Researcher: What is the target, and where does the binder sit?

Modeller: The target is an HNH endonuclease. The binder, an antibody Fv, is modelled against a patch of strands and loops that mixes acidic, basic and uncharged side chains. All structures and outcomes here come from computation, not from laboratory measurement.

Researcher: The target sequence is: MESPSTAELAPTETFKDSIIDDIEVSDLGRVRRISTGQILTPCLRTNGYVQVTLWNRGIRRTKYVQKLVWEAFNGPLEPLQRVAHLNGDLTDNRLSNLFLESHSDSMRRAWDAKRRKWETIYQGVLW

The starting Fv is: VH: QVQLVQSGAEVKKPGASVKVSCKASGYTLTRIVINWVRQATGQGLEWMGWMRLDKPSLGYAQKFQGRVTMTRNTSISTAYMELSSLRSEDTAVYYCARLKLYPRTPNDDDEDVWGQGTTVTVSS VL: QSVLTQPPSVSAAPGQKVTISCSGSSSNIGNNYVYWYQQLPGTAPKLLIYSNNERESGIPDRFSGSKSGTSATLGITGLQTGDEADYYCGTADDSKDPTLVFGGGTKLTVL

Predicted complex (target, then binder):
């Protein structure tokens, strides 16, 4: 929705073609079908990430929004790269909040989070 | 000002093909989506498919899959729709259109523009 | 058979108000933006309303649109004889690969 104050639009949202035909994504994390203008509804998954479900060439597909956004603006990920969130909010898929990390860095972060949770539980049980 | 100018009326026999052209002018955007919509006399609007002029990207309505072919010539900004194996029920006015379907953003097409229509008559 | 259902005709006197309904499903009107077209005899359709309730440039404010659930409504107040036309609703349908769908049209007569 347009929000002008002196004939100027609200802060600019830029859409670029995604790697999926007929799908574009914005730098604010919205996913839109080019042919219909539909903004696809984000779905929060139990792992904390946001996905969209879409039809593409007769197949129903589910895609992570952070990956769609990053790849639309920066190109395909290499096999050992992962998209991460600067502010730690996995639902904040603005391009400005996304960055690349290696697979090993991602696994180290996940392991550290599990260890911290385990250490908290363990200390609560001991003496 | 954006305009879509279509080719002239056609009379065809059953089993033949027709190819309708749609020349776009007056635009500066790189992404142009052309829709094809037909209307038989006294009937409603029927969507046939879409195509981009700037990329080889298109989609056909299920009903026309296998009979419709959409092509483009980017050097003259012209879209084409070809319908084969014509039947009498294909008699209609065929429109090309740029449709304004979604909320305005800086990169959206801001114009809803229709061609003048091309009458195709299929009779024996 | 049209995916979107509109009444075949409606009528009212000059100066009065009329509404035109458009009924669909969750995969079309429910999930997608609705637009309305006016078609005068012998002419291409003219956009009145897009994005459910936004008026196109040059359309007077006596034309309005709304959407609730799987239904949409075009409202016209202060009817004029020049409003006699066919009116079509349209939207996307995303039950499979997305398509555009139109209602069957409503003929408005101004008596």
């Amino acid at each position: 929705m347009e929000s002008p104050s002196t004939a100027e639009l609200a802060p600019t949202e830029t859409f670029k073609d995604s790697i999926i035909d007929d799908i574009e994504v914005s730098d604010l994390g919205r996913v839109r079908r080019i042919s219909t203008g539909q903004i696809l509804t984000p779905c929060l998954r139990t792992n904390g990430y946001v996905q969209v479900t879409l039809w593409n060439r007769g197949i129903r597909r589910t895609k992570y929004v952070q990956k769609l956004v990053w790849e639309a603006f920066n190109g395909p990920l290499e096999p050992l790269q992962r998209v991460a969130h600067l502010n730690g909010d996995l639902t904040d898929n603005r391009l400005s909040n996304l960055f690349l990390e290696s697979h090993s860095d991602s696994m180290r972060r996940a392991w550290d989070a599990k260890r911290r949770k385990w250490e908290t539980i363990y200390q609560g049980v001991l003496w | 000002q954006v305009q879509l100018v279509q080719s002239g009326a056609e009379v065809k026999k059953p089993g033949a093909s027709v190819k309708v052209s749609c020349k776009a002018s007056g635009y500066t955007l790189t992404r142009i989506v052309i829709n094809w919509v037909r209307q038989a006399t006294g009937q409603g609007l029927e969507w046939m498919g879409w195509m981009r002029l700037d990329k080889p990207s298109l989609g056909y309505a299920q009903k026309f899959q296998g009979r419709v072919t959409m092509t483009r010539n980017t050097s003259i900004s012209t879209a084409y729709m070809e319908l084969s194996s014509l039947r009498s029920e294909d008699t209609a006015v065929y429109y090309c259109a740029r449709l304004k379907l979604y909320p305005r953003t800086p990169n959206d097409d801001d114009e809803d523009v229709w061609g003048q229509g091309t009458t195709v008559t299929v009779s024996s | 058979q049209s995916v979107l259902t509109q009444p075949p005709s409606v009528s009212a006197a000059p100066g009065q108000k009329v509404t035109i309904s458009c009924s669909g499903s969750s995969s079309n009107i429910g999930n997608n933006y609705v637009y309305w077209y006016q078609q005068l005899p012998g002419t291409a359709p003219k956009l009145l309303i897009y994005s459910n309730n936004e008026r196109e440039s040059g359309i007077p404010d006596r034309f309005s649109g709304s959407k609730s659930g799987t239904s949409a409504t075009l409202g016209i107040t202060g009817l004029q004889t020049g409003d006699e036309a066919d009116y079509y609703c349209g939207t996307a349908d995303d039950s499979k690969d997305p398509t555009l769908v139109f209602g069957g049209g409503t003929k408005l007569t101004v008596l």

Modeller: H: and L: mark the binder's heavy and light chains, and target residues have no prefix. Numbering runs sequentially along each chain, not by an antibody scheme. Each step is compared with the parent, the best design so far.

Researcher: The first step combines H:R104Y, H:N107D, L:K96P and L:T99Y. H:Asn107 grazes Glu13 and Thr14, L:Lys96 rests against Trp55, and the other two have no stable contact. What happens?

Modeller: The predicted effect is strongly negative, and the variant has no reliable pose. Proline might distort CDR-L3, but the changes cannot be judged separately here.

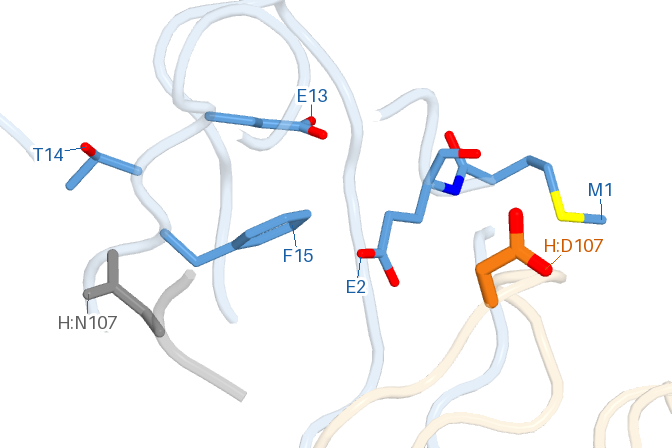
H:N107D is overlaid on the parent's pose, old side chain gray and new orange, with target Met1, Glu2, Glu13, Thr14 and Phe15 in blue. In every panel, a dashed line is a polar contact in that particular model; the discussion ignores those that don't recur across predictions.

Researcher: What about L:N31D, L:A92D, L:D97S and L:L100Y? L:Asn31 brushes Gln38, while L:Ala92 and L:Leu100 pack against Thr36. L:Asp97 lies against Arg57 and hydrogen-bonds to its backbone and that of Gly58.

Modeller: The modelled interface deteriorates sharply, leaving the placement uncertain. A charge and a larger ring may fit poorly in the nonpolar packing around Thr36.

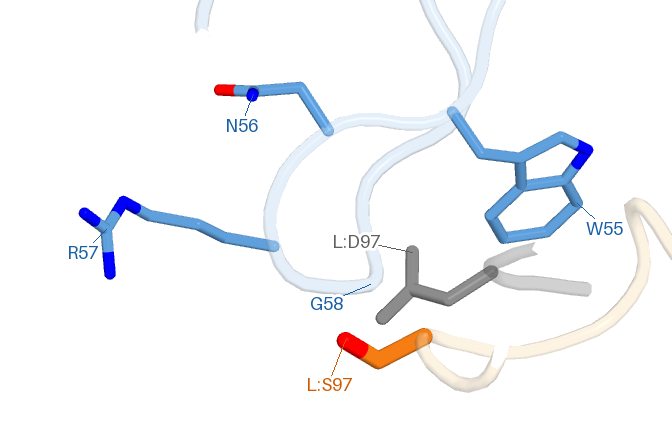
L:D97S is shown with target Trp55, Asn56, Arg57 and Gly58.

Researcher: Next come H:R31W, H:Y102L, L:Y33H and L:D97V. H:Arg31 forms a salt bridge with Glu24 near the like-charged Arg32, and H:Tyr102 leans on Arg32 and Gly37. L:Tyr33 skims Gly37 and Ile39, and L:Asp97 has its backbone bonds.

Modeller: This has a large negative predicted effect, with no dependable pose. Tryptophan cannot form the salt bridge, and valine's side chain cannot hydrogen-bond, though neither loss is isolated.

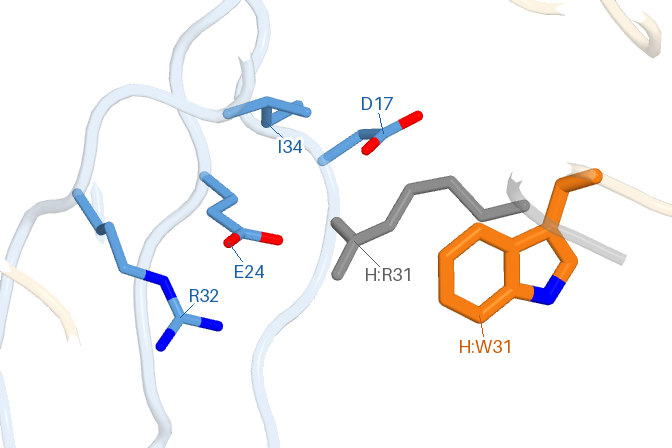
H:R31W is laid onto the parent's pose beside target Asp17, Glu24, Arg32 and Ile34.

Researcher: And H:R52S, L:Y33I, L:E54M and L:S95A? H:Arg52 pairs with Asp17, and L:Ser95 makes a backbone hydrogen bond to Trp55. L:Tyr33 has its faint contacts, and L:Glu54 just reaches Met1.

Modeller: The modelled interface deteriorates greatly, and no trustworthy contacts emerge. Removing a positive partner of Asp17 is one plausible cause.

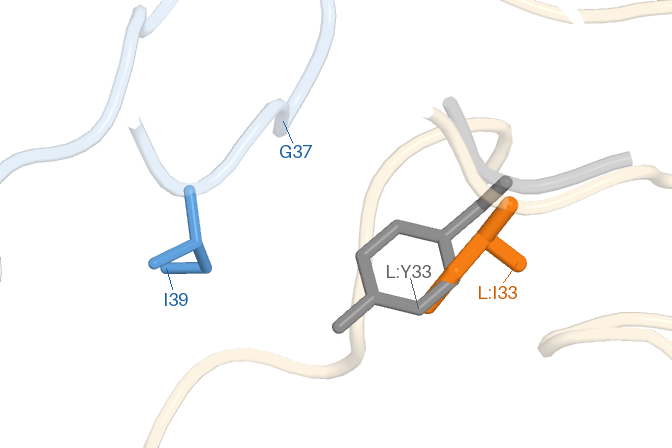
L:Y33I is overlaid on the parent's pose with target Gly37 and Ile39.

Researcher: How do H:T105E, H:N107R, L:Y33T and L:E54F fare? H:Thr105 grazes Glu13 and Phe15, and the other three make the light contacts already described.

Modeller: The predicted effect is negative, and the pose is unresolved. Such marginal contacts do not explain the result.

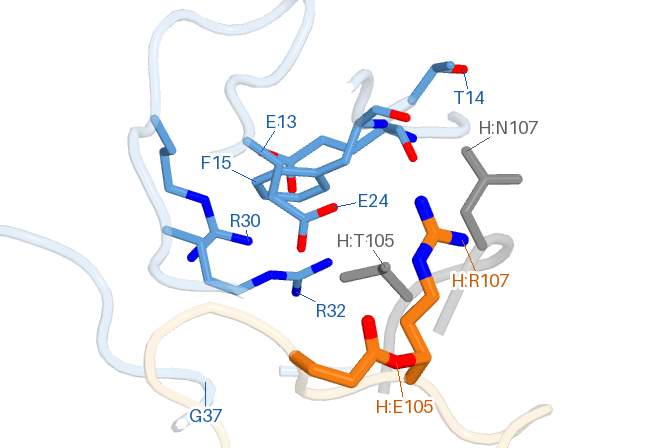
H:T105E and H:N107R are laid onto the parent's pose with target Glu13, Thr14, Phe15, Glu24, Arg30, Arg32 and Gly37.

Researcher: Take H:R52K, H:L101G, L:N31P and L:D97I. In that order, the old residues pair with Asp17, pack against Thr36, brush Gln38, and bond to the backbone of Arg57 and Gly58.

Modeller: Here the modelled interface deteriorates severely, without a credible pose. Lysine keeps the charge, but glycine removes a packing side chain and isoleucine removes hydrogen-bond acceptors, and either could contribute.

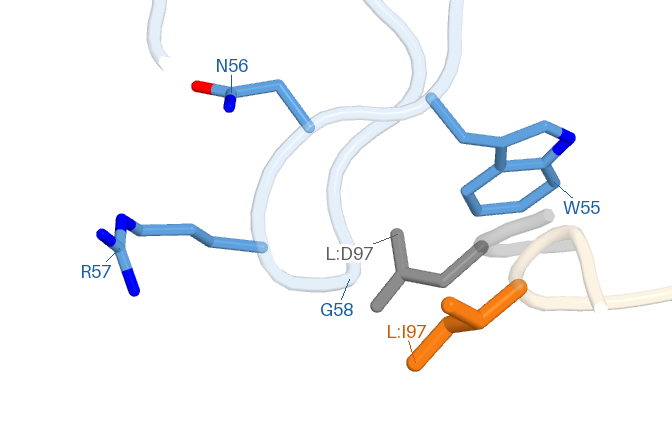
L:D97I is overlaid on the parent's pose near target Trp55, Asn56, Arg57 and Gly58.

Researcher: What does L:N32I do alone? This CDR-L1 asparagine rests against Gln38.

Modeller: The predicted effect is positive, and the variant becomes the parent. L:Ile32 still meets Gln38, perhaps with more nonpolar surface. Elsewhere, H:Asn107 gains a hydrogen bond to the Glu13 backbone and L:Asp97 loses its packing against Arg57, so the benefit may be indirect.

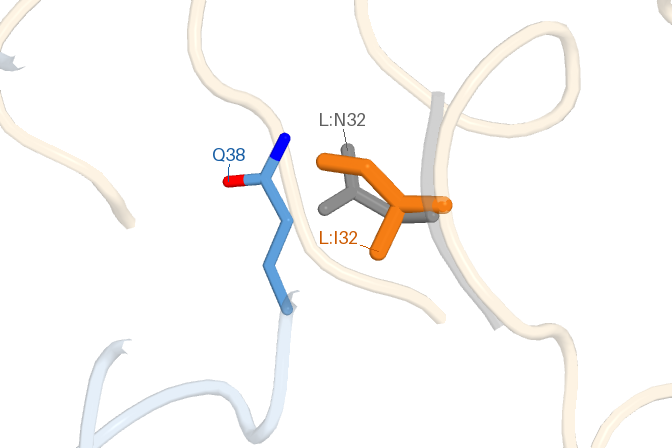
L:N32I is shown beside target Gln38.

Researcher: Then H:N107Y replaces the CDR-H3 asparagine that now bonds to Glu13.

Modeller: The modelled interface deteriorates, so the parent stays. Tyrosine only grazes Thr12, which suggests that the ring cannot reproduce the small amide's bonding geometry.

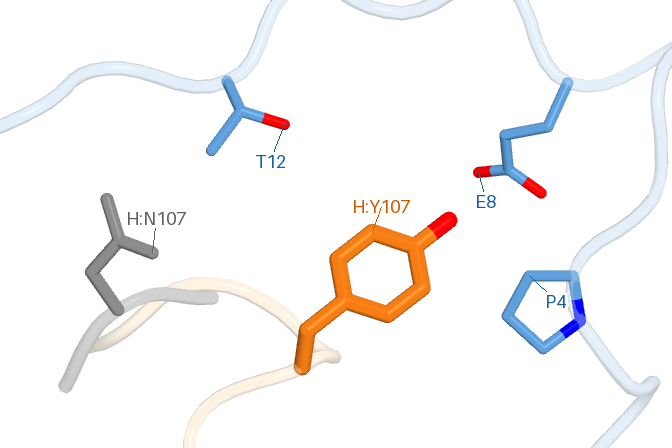
H:N107Y is shown with target Pro4, Glu8 and Thr12, with the parent laid onto the new pose.

Researcher: What about its neighbour, H:D108E? The aspartate forms a salt bridge with Arg32.

Modeller: The modelled interface improves, and the change is carried forward. Glutamate keeps the bridge, and its extra methylene may allow a more comfortable reach. It also approaches the like-charged Glu24, and H:Asn107 loses its bond to Glu13, so that bond appears dispensable.

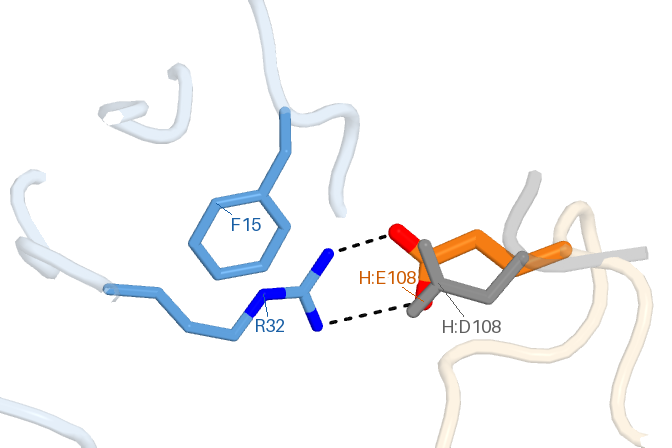
H:D108E is shown with target Phe15 and Arg32.

Researcher: Consider H:K55H, L:A92N, L:D94S and L:D97W. H:Lys55 pairs with Asp17, and L:Ala92 touches Thr36. L:Asp94 packs against and hydrogen-bonds to Gln38, while L:Asp97 again lies on Arg57 and bonds to the Gly58 backbone.

Modeller: The predicted effect is heavily negative, and the binder cannot be placed reliably. Histidine is mostly neutral and tryptophan is bulky, so weaker charge pairing and crowding are both possible reasons.

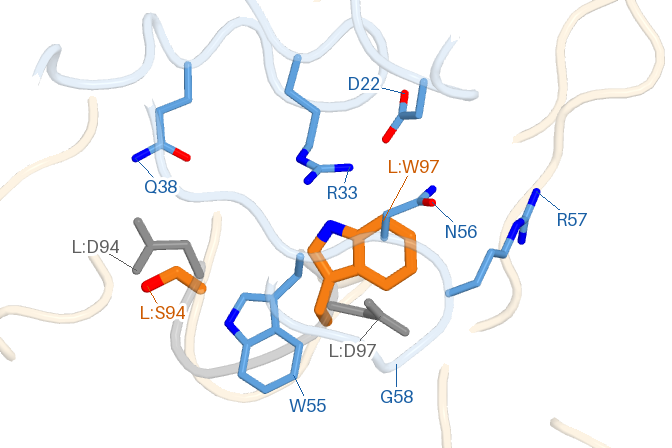
L:D97W and L:D94S are overlaid on the parent's pose with target Asp22, Arg33, Gln38 and Trp55 through Gly58.

Researcher: And H:R104Y by itself? This CDR-H3 arginine has no lasting contact with the target.

Modeller: The modelled interface deteriorates drastically, with no convincing pose. Direct contacts offer no explanation, though loop shape or overall charge may matter. The same change may have contributed to the first step's result.

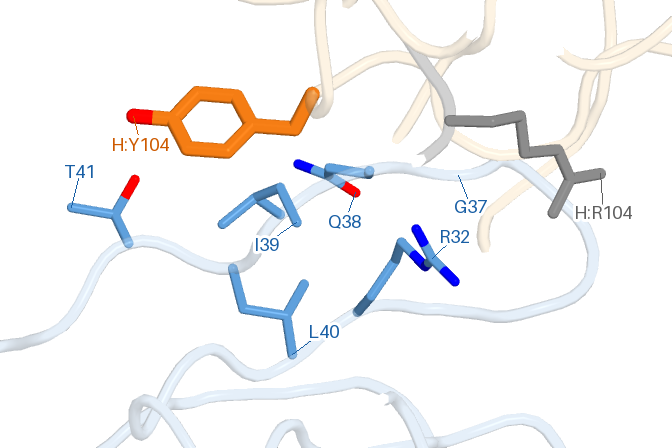
H:R104Y is laid onto the parent's pose near target Arg32 and Gly37 through Thr41.

Researcher: What follows from L:K96S? In this parent, the CDR-L3 lysine only brushes Trp55.

Modeller: The predicted effect is about neutral, and the parent is kept. Serine makes a backbone hydrogen bond to Trp55, and the long lysine side chain seems unnecessary.

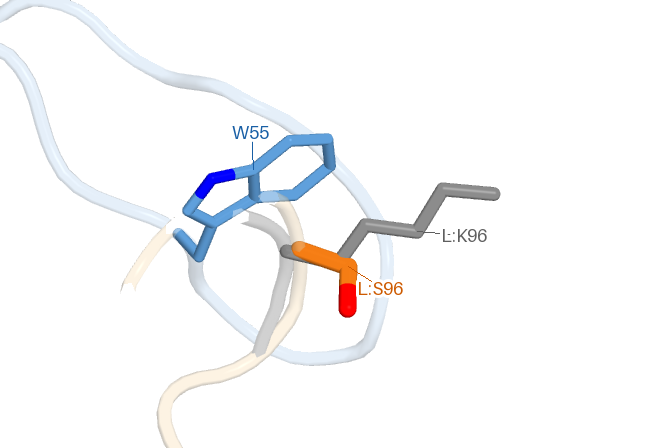
L:K96S is shown beside target Trp55.

Researcher: Now take H:V33P, H:Y102R, H:P106E and the reversion L:I32N. H:Val33 grazes Ile34, and H:Tyr102 packs against Arg32, Thr36 and Gly37. H:Pro106 has no stable contact here, and L:Ile32 rests on Gln38.

Modeller: The predicted effect is positive, making this the parent. H:Pro33 packs against Ile34, and H:Glu106 forms salt bridges with Arg30 and Arg32. H:Arg102 pairs with Glu24, bonds to the Ile34 backbone, and lies against Gly37 and the like-charged Arg32. L:Asn32 still meets Gln38.

Elsewhere, H:Arg31 gains a bond to the Phe15 backbone, and L:Tyr33 gains packing and a backbone bond with Gln38. H:Thr105 loses its packing against Glu13 and Phe15, and L:Asp94 its bond to Gln38. Better charge matching probably helps, but no single change can take the credit.

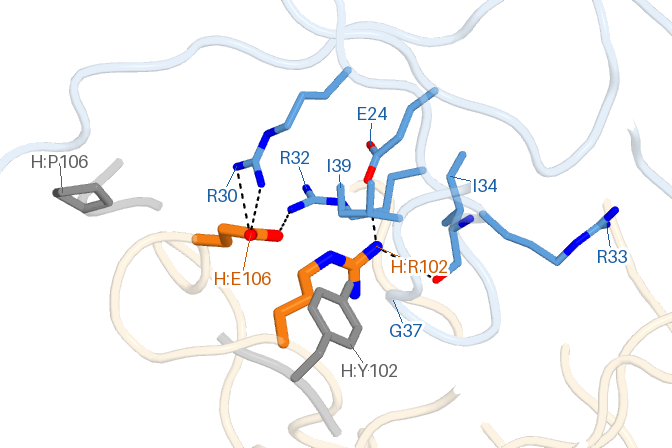
H:Y102R and H:P106E are shown with target Glu24, Arg30, Arg32, Arg33, Ile34, Gly37 and Ile39.

Researcher: What about H:R31S? This CDR-H1 arginine packs against Phe15, bonds to its backbone, and pairs with Glu24 close to Arg32.

Modeller: The modelled interface holds roughly level, and the parent stays. Serine only skims Glu24 and Ile34, and H:Arg102 loses its bond to Ile34. Less repulsion from Arg32 may offset the losses, especially as H:Arg102 already pairs with Glu24.

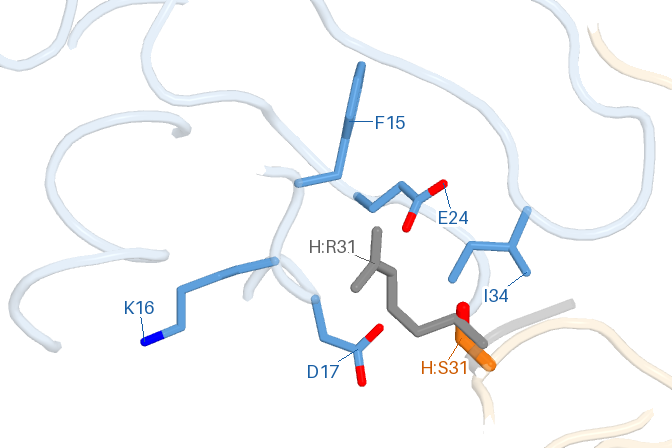
H:R31S is shown with target Phe15, Lys16, Asp17, Glu24 and Ile34.

Researcher: Which design is best overall?

Modeller: The one carrying H:V33P, H:Y102R, H:P106E and H:D108E, with L:Asn32 restored. Its modelled interface improves greatly on the start, though confidence in that structure is moderate. Its sequence is: VH: QVQLVQSGAEVKKPGASVKVSCKASGYTLTRIPINWVRQATGQGLEWMGWMRLDKPSLGYAQKFQGRVTMTRNTSISTAYMELSSLRSEDTAVYYCARLKLRPRTENEDDEDVWGQGTTVTVSS VL: QSVLTQPPSVSAAPGQKVTISCSGSSSNIGNNYVYWYQQLPGTAPKLLIYSNNERESGIPDRFSGSKSGTSATLGITGLQTGDEADYYCGTADDSKDPTLVFGGGTKLTVL

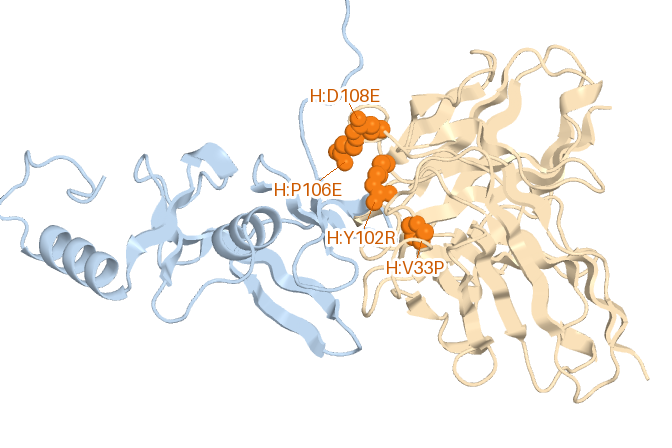
The final complex shows the target in pale blue and the binder in pale orange, with side chains that differ from the start as orange spheres.

Researcher: So what does this target want from a binder?

Modeller: The predictions favor a CDR-H3 that offers both charges: H:Arg102 for Glu24 and H:Glu106 for Arg30 and Arg32, supported as a group with H:Pro33 against Ile34. Glutamate is preferred to aspartate at H:108, although its bridge is not among the final contacts.

The best model also keeps basic H:Arg52 and H:Lys55 at Asp17, aromatic H:Trp50 against Asp22 and Ser35, and polar H:Ser57 at Asp21. Nonpolar H:Leu101, L:Ala92 and L:Leu100 surround Thr36, CDR-L1 packs against Gln38, and L:Ser95 and L:Asp97 hydrogen-bond to Trp55 and Gly58. Serine is tolerated at H:31 or L:96.

The predictions argue against tyrosine at H:104 or H:107. They also suggest leaving L:Asp97 and the partners of Asp17 and Thr36 alone, though that evidence comes only from combined changes.